# Side-chain replacements in a minibinder for a Roadblock/LAMTOR2 domain

A binder at this site has to cover nonpolar side chains while accommodating the charged groups scattered among them, which are costly to bury without a partner. The target is a Roadblock/LAMTOR2 domain-containing protein from a Gammaproteobacteria bacterium, and the binder is a 63-residue miniprotein that approaches it with two helices. All structures and binding outcomes here are computed, and none is measured.

Target sequence: MQLVSDIIERLSGESVSHAEDVSGNIRQRLTEILNELVAAASGTTGCMVSSSDGIAWAERLQPGFDQHRFAAMSSALLALSDNLCDETHKGSSRNVVIDGDKGRVLVMHAGANLLLTVFTTHSATLGMSLAHAKRAAEAIASLRL

Starting binder: MSAEERKEAEKASLERRFAKLERALERLVRRYEADPGDERVKTRIYFVIGEMKKVAREYKALN

The two are predicted to dock like this:
Amino acid sequence: MQLVSDIIERLSGESVSHAEDVSGNIRQRLTEILNELVAAASGTTGCMVSSSDGIAWAERLQPGFDQHRFAAMSSALLALSDNLCDETHKGSSRNVVIDGDKGRVLVMHAGANLLLTVFTTHSATLGMSLAHAKRAAEAIASLRL
Amino acid sequence: MSAEERKEAEKASLERRFAKLERALERLVRRYEADPGDERVKTRIYFVIGEMKKVAREYKALN
């Protein structure tokens, strides 16, 4: 807590309760985008927004799922994919698709600092799942977080 | 899993989350000091501080 107080002083004294209001508003806006994704994309079993640092920001996950572990996994996965693209001269990765025997995991950039992770069944085609995920990622990016 | 085991697992999880948030905050503050005009870095700092306070509050509620 001492570190937090020192940082607030350097940011010109705005209160810790203001920071909670800011984070709450951001979480609400992100959750609205995630709810729209789930409503539009049949076959979606969960989704989340996290930072490239592996911090969960918002989620729509089944009970018992650990958003914090998934945020860390998504960050590591996309970072590895960016490294692979860089080494092979493909730029930065656009998305990662993991095609499991029971469903898919999609991870993509959602603006400069956020990632979108989507879990799907195979009942939706990959193309439709990617299209819905991309629209949600664009909405998240438009928030300029 | 017993109520006591769930409570201890939750405390440990909150401690790990707080430590991760502290490290993220330290990195963001260094970026802010290098470029104080970066409003997105400032916004991310506020988000992380807000989350740290929520984790601390949840931890206190568990005793």
């Amino acid at each position: 807590m001492q570190l937090v107080s020192d940082i607030i002083e350097r940011l010109s004294g705005e209160s810790v309760s203001h920071a909670e209001d800011v984070s709450g508003n951001i979480r609400q806006r992100l959750t609205e985008i995630l709810n729209e994704l789930v409503a539009a994309a049949s076959g979606t079993t969960g989704c989340m927004v996290s930072s490239s640092d592996g911090i969960a920001w918002a989620e729509r996950l089944q009970p018992g799922f650990d958003q914090h572990r998934f945020a860390a996994m998504s960050s590591a996965l996309l970072a590895l994919s960016d490294n692979l693209c860089d080494e092979t001269h493909k730029g930065s990765s656009r998305n990662v698709v993991i095609d499991g025997d029971k469903g898919r995991v999609l991870v993509m950039h959602a603006g400069a600092n956020l990632l979108l992770t989507v879990f799907t069944t195979h009942s939706a085609t990959l193309g439709m799942s990617l299209a819905h995920a991309k629209r949600a990622a664009e909405a998240i990016a438009s928030l300029r977080l | 899993m017993s109520a006591e085991e769930r409570k201890e697992a939750e405390k440990a999880s909150l401690e790990r989350r707080f430590a991760k948030l502290e490290r993220a905050l330290e990195r963001l503050v260094r970026r802010y000091e290098a470029d104080p005009g970066d409003e997105r870095v400032k916004t991310r700092i506020y988000f992380v501080i807000g989350e740290m306070k929520k984790v601390a509050r949840e931890y206190k509620a568990l005793n």

Each design is built on the running best and compared with it. Replacements always refer to the binder.

## R44->H

R44, on the second helix, lies against target W57 and N113 and hydrogen-bonds to the latter. If R44->H is engineered into this binder, the target is predicted to find it a tighter partner. H44 touches both residues without the hydrogen bond, and binder K53 loses contact with target E20. A compact, mostly neutral ring may suit the tryptophan's surroundings better than a long cation. This design becomes the running best.

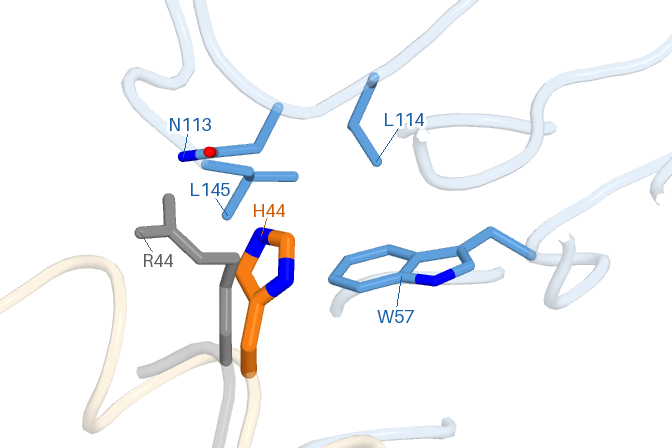
R44->H beside target W57, N113, L114 and L145, with the old side chain gray, the new one orange and target residues blue. In every panel, a dashed line is a polar contact in that particular model; some don't hold up in repeat predictions, and the text doesn't count them.

## V29->T + Y46->W + F47->Q

In the running best, first-helix V29 has no persistent target contact. On the second helix, Y46 touches target V22, and F47 rests on S23, I26 and W57. Together these replacements greatly diminish predicted binding. T29 reaches target I7 and W46 spreads over E14, H18, A19 and V22, but Q47 loses I26. Placing a polar amide at a largely nonpolar patch is a plausible cause, although the effects cannot be separated. The set is dropped.

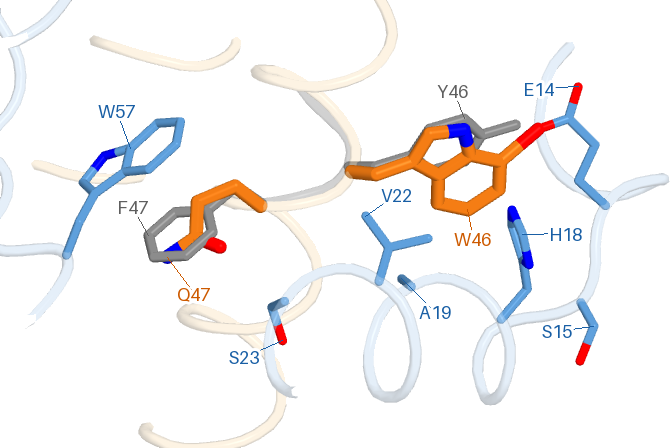
Y46->W and F47->Q with target E14, S15, H18, A19, V22, S23 and W57.

## E26->Q + Y32->H + G50->E

First-helix E26 and Y32 lack stable contacts here, while second-helix G50 grazes target A19, E20 and S23. In the presence of these replacements, modelled binding appears diminished. Q26 meets target V4, H32 finds no lasting partner, and E50 presses against target E20. Repulsion between the carboxylates, or crowding where glycine left room, could contribute. None of the replacements is kept.

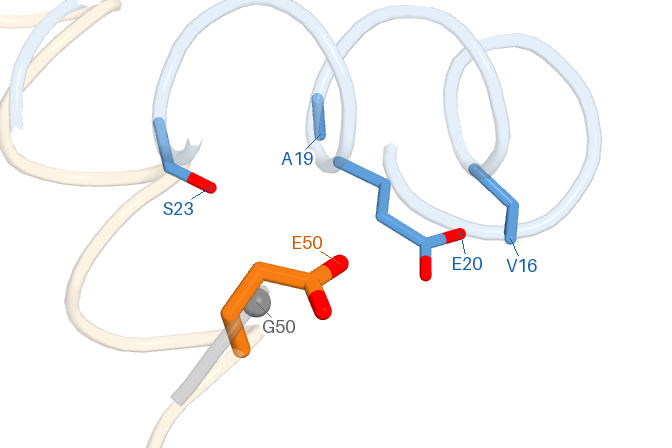
G50->E with target V16, A19, E20 and S23.

## R17->L + K54->R

R17, on the first helix, touches and hydrogen-bonds to target H68. K54, on the second, sits near the like charge of target R27. For the complex, this pair is computed to be an affinity-enhancing change. L17 retains the H68 contact, and binder K20 gains a hydrogen bond to the H68 backbone. R54 remains near target R27 but also reaches E20. Either nonpolar packing on the histidine or the approach to an acid might help. Both replacements enter the running best.

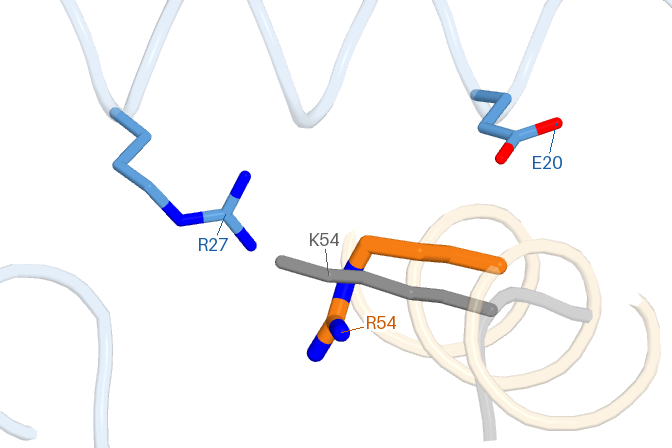
K54->R with target E20 and R27.

## F47->Y

F47 sits against target S23 and I26, on a helix, and W57, on a strand. By prediction, F47->Y probably impairs binding. Y47 preserves those contacts and adds hydrogen bonds to target R27 and the W57 backbone. These bonds may not repay the cost of stripping water from the hydroxyl and fitting it in. F47 stays.

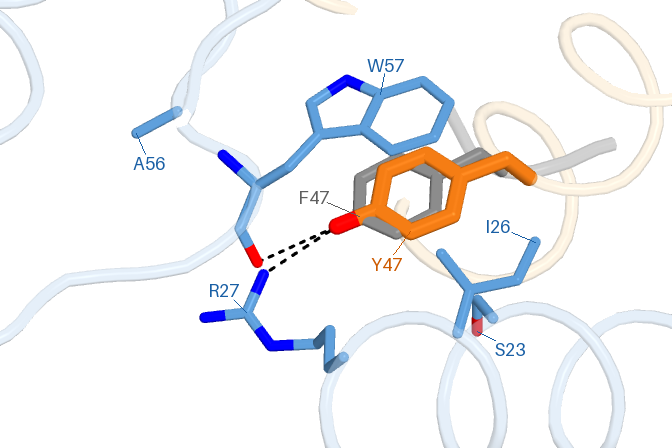
F47->Y with target S23, I26, R27, A56 and W57.

## L21->H + A24->V + K53->V

First-helix L21 and A24 both touch target loop residue I55, and second-helix K53 hydrogen-bonds to the backbone of target V16. The combination is expected to improve binding. H21 stays on I55, V24 covers D53 as well as I55, and V53 lies against V16 and E20. Elsewhere, binder L25 and Y32 settle on target I7 and L11, and binder E33 pairs with R10. The valines may improve the fit along the interface, but no replacement can be credited individually. All are carried into the running best.

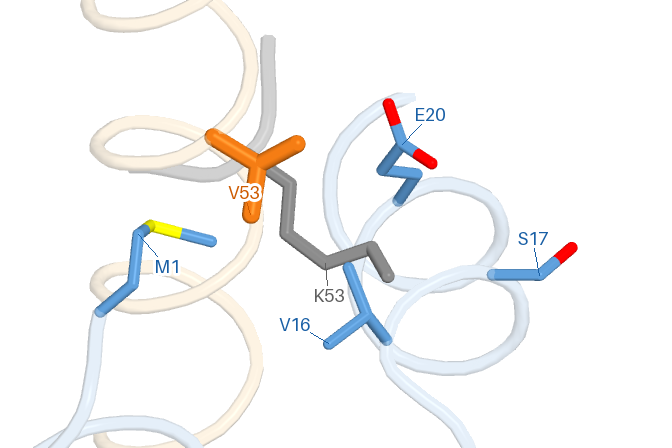
K53->V with target M1, V16, S17 and E20.

## T43->N

T43, on the second helix, only brushes target I26 and L145. With T43->N built in, the target is predicted to find the binder a looser partner. N43 makes marginal contact with V22 and I26. Binder K20 loses its bond to the H68 backbone, and binder R31 its salt bridge to target D53. The amide may fit these nonpolar neighbours poorly and shift the binder. T43 is retained.

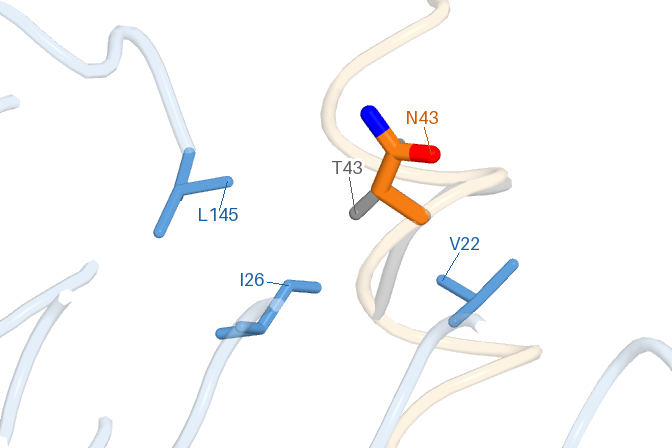
T43->N with target V22, I26 and L145.

## E26->L

Here E26->L is examined, at a position that now touches target L3. Predicted binding is essentially unaffected. L26 makes the same contact, which suggests that this spot has little preference between an acid and a hydrocarbon. The running best keeps E26.

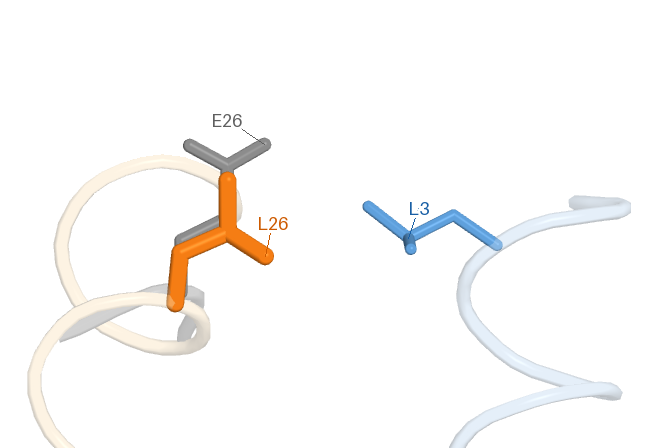
E26->L with target L3.

## I45->D

I45, on the second helix, rests on target L11. In the presence of I45->D, computed binding appears diminished. D45 holds no steady contact. Binder L25 and V29 leave target I7, with V29 moving to L11, and Y32 leaves L11. A short carboxylate probably cannot replace isoleucine in this nonpolar cluster, so I45 stays.

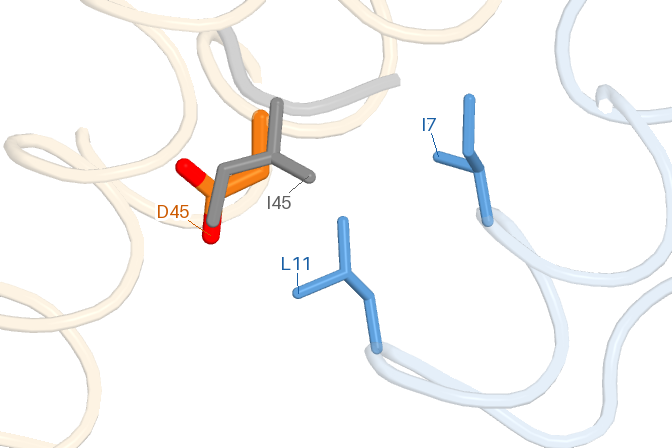
I45->D with target I7 and L11.

## R27->N

The binder's R27, on the first helix, forms a salt bridge with target D53. R27->N is predicted to be a roughly affinity-neutral change. N27 has no stable partner, so the bridge seems dispensable, perhaps because binder R31 also pairs with D53 in the running best. The replacement is not adopted.

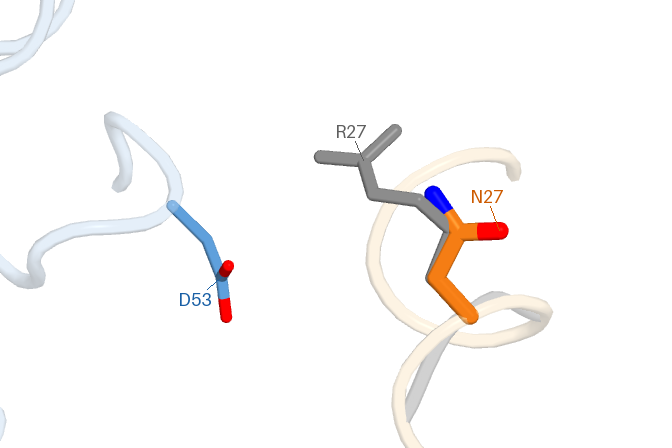
Binder R27->N with target D53.

## V24->Y + H44->T

V24 contacts target D53 and I55, while H44 contacts W57 and N113. According to the prediction, this pair probably impairs binding severely. Y24 extends to target S51, and T44 keeps W57 but loses N113. The binder's K20 hydrogen bond to H68, R31 bridge to D53 and I45 contact with L11 also disappear. A bulky ring may push the binder away from the loop, though losing the histidine could matter as much. Both are discarded.

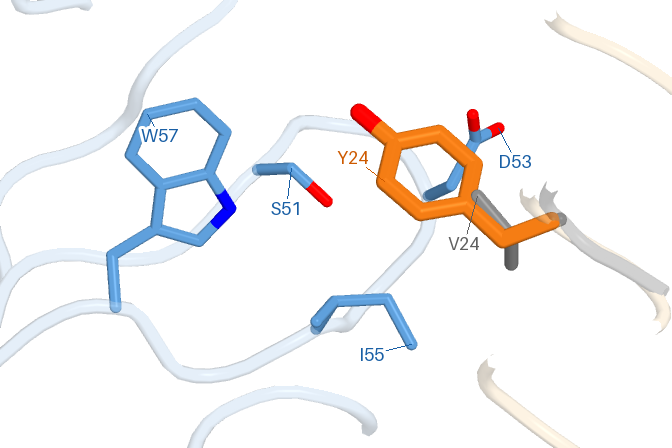
V24->Y with target S51, D53, I55 and W57.

## F47->L

F47 still occupies the patch formed by target S23, I26 and W57. F47->L is expected to weaken binding greatly. L47 touches the same residues, and its backbone hydrogen-bonds to target R27. Since tyrosine also falls short, though by less, the patch seems to favor a flat aromatic ring without a polar tip. F47 remains.

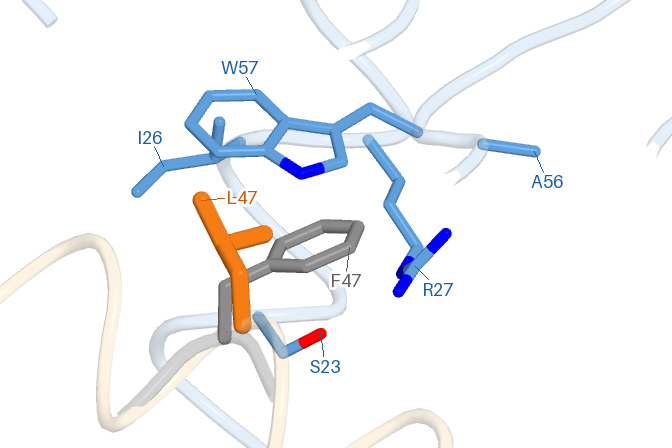
F47->L with target S23, I26, R27, A56 and W57.

## V24->H + E33->D

V24 lies against target D53 and I55, and first-helix E33 forms a salt bridge with target R10. Given both replacements, the binder is predicted to be a far looser partner. H24 and D33 keep the same partners, so the contacts do not explain the loss. A ring at position 24 again accompanies a large drop, but the shorter acid could also be responsible. Neither is kept.

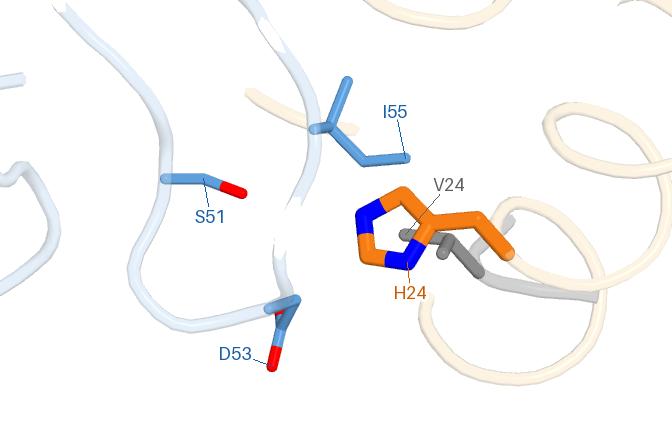
V24->H with target S51, D53 and I55.

## K42->I

Second-helix K42 makes only glancing contact with target L11. Modelled binding is about the same with K42->I. I42 has no persistent contact, consistent with a peripheral position. Binder L25, Y32 and E33 lose their contacts with target I7, L11 and R10 at no evident cost. The running best is unchanged.

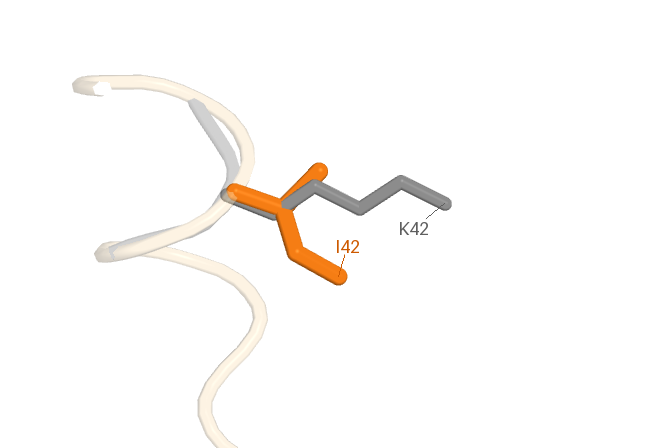
K42->I, with the old binder superimposed on the new pose and no target residue close enough to draw.

## R27->I

This design returns to binder R27 and its salt bridge with target D53. In the presence of R27->I, predicted binding appears largely unaffected. Like asparagine, isoleucine makes no lasting contact, supporting the inference that this bridge contributes little. R27 is left in place.

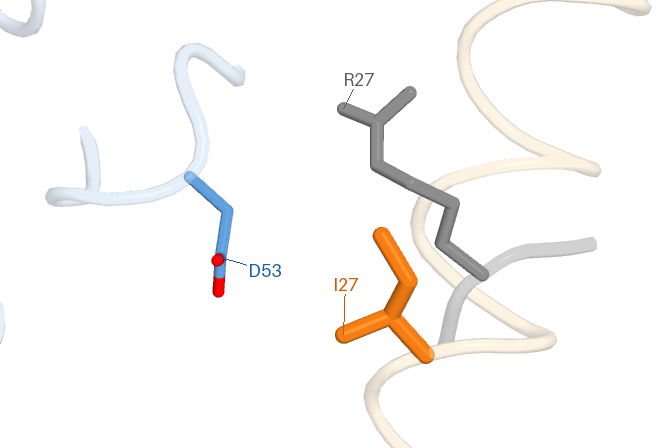
Binder R27->I with target D53.

## L17->Q + E51->L

L17 rests on target H68, and second-helix E51 forms a salt bridge with target R27. The pair is computed to be an affinity-reducing change. Q17 touches and hydrogen-bonds to H68, while binder K20 loses its bond to that residue's backbone. L51 only skims target S23, R27, I55 and A56. Depriving the target's arginine of its acidic partner is a plausible cost, but is not tested alone. The pair is not carried forward.

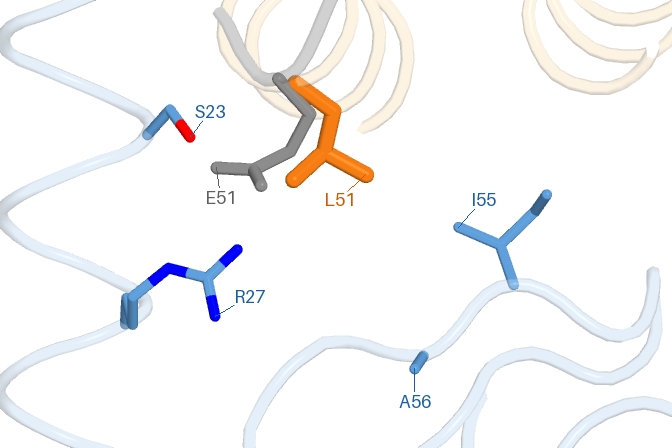
E51->L with target S23, R27, I55 and A56.

## The resulting binder

The best design overall carries R17->L + L21->H + A24->V + R44->H + K53->V + K54->R. It is predicted to bind far better than the starting binder, and its interface is modelled with confidence.

Final binder: MSAEERKEAEKASLERLFAKHERVLERLVRRYEADPGDERVKTHIYFVIGEMVRVAREYKALN

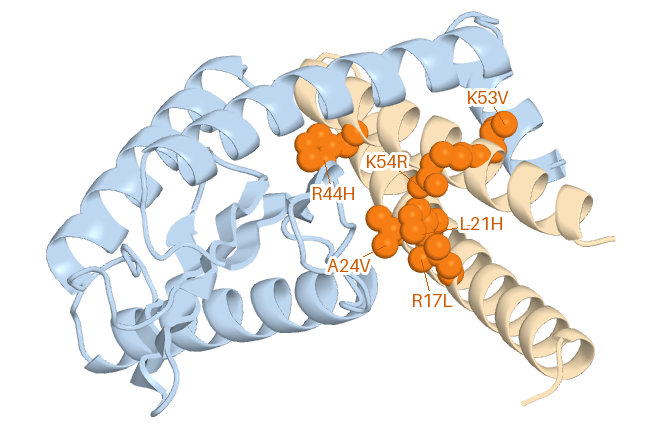
The whole final complex, with the target pale blue, the binder pale orange and side chains that differ from the start as orange spheres.

## What this target wants

The predictions most clearly favor phenylalanine at binder position 47, against target S23, I26 and W57, over either tyrosine or leucine. Replacements made alone also support histidine over arginine at 44, isoleucine over aspartate at 45 beside target L11, and threonine over asparagine at 43.

Evidence from combined replacements is less certain. It favors leucine at 17 against target H68, valine at 24 by the D53–I55 loop, and valine at 53 near V16, accompanied by H21 and R54. It also supports keeping Y46, G50 and the acids E33 and E51, which pair with target R10 and R27. Binder positions 26, 27 and 42 tolerate the substitutions tried.

The predictions argue against polar groups at the nonpolar patches and, more tentatively, against rings at 24 or an acid facing target E20. An added hydrogen bond is no guarantee of better predicted binding here, where side-chain shape and nonpolar fit seem to matter more.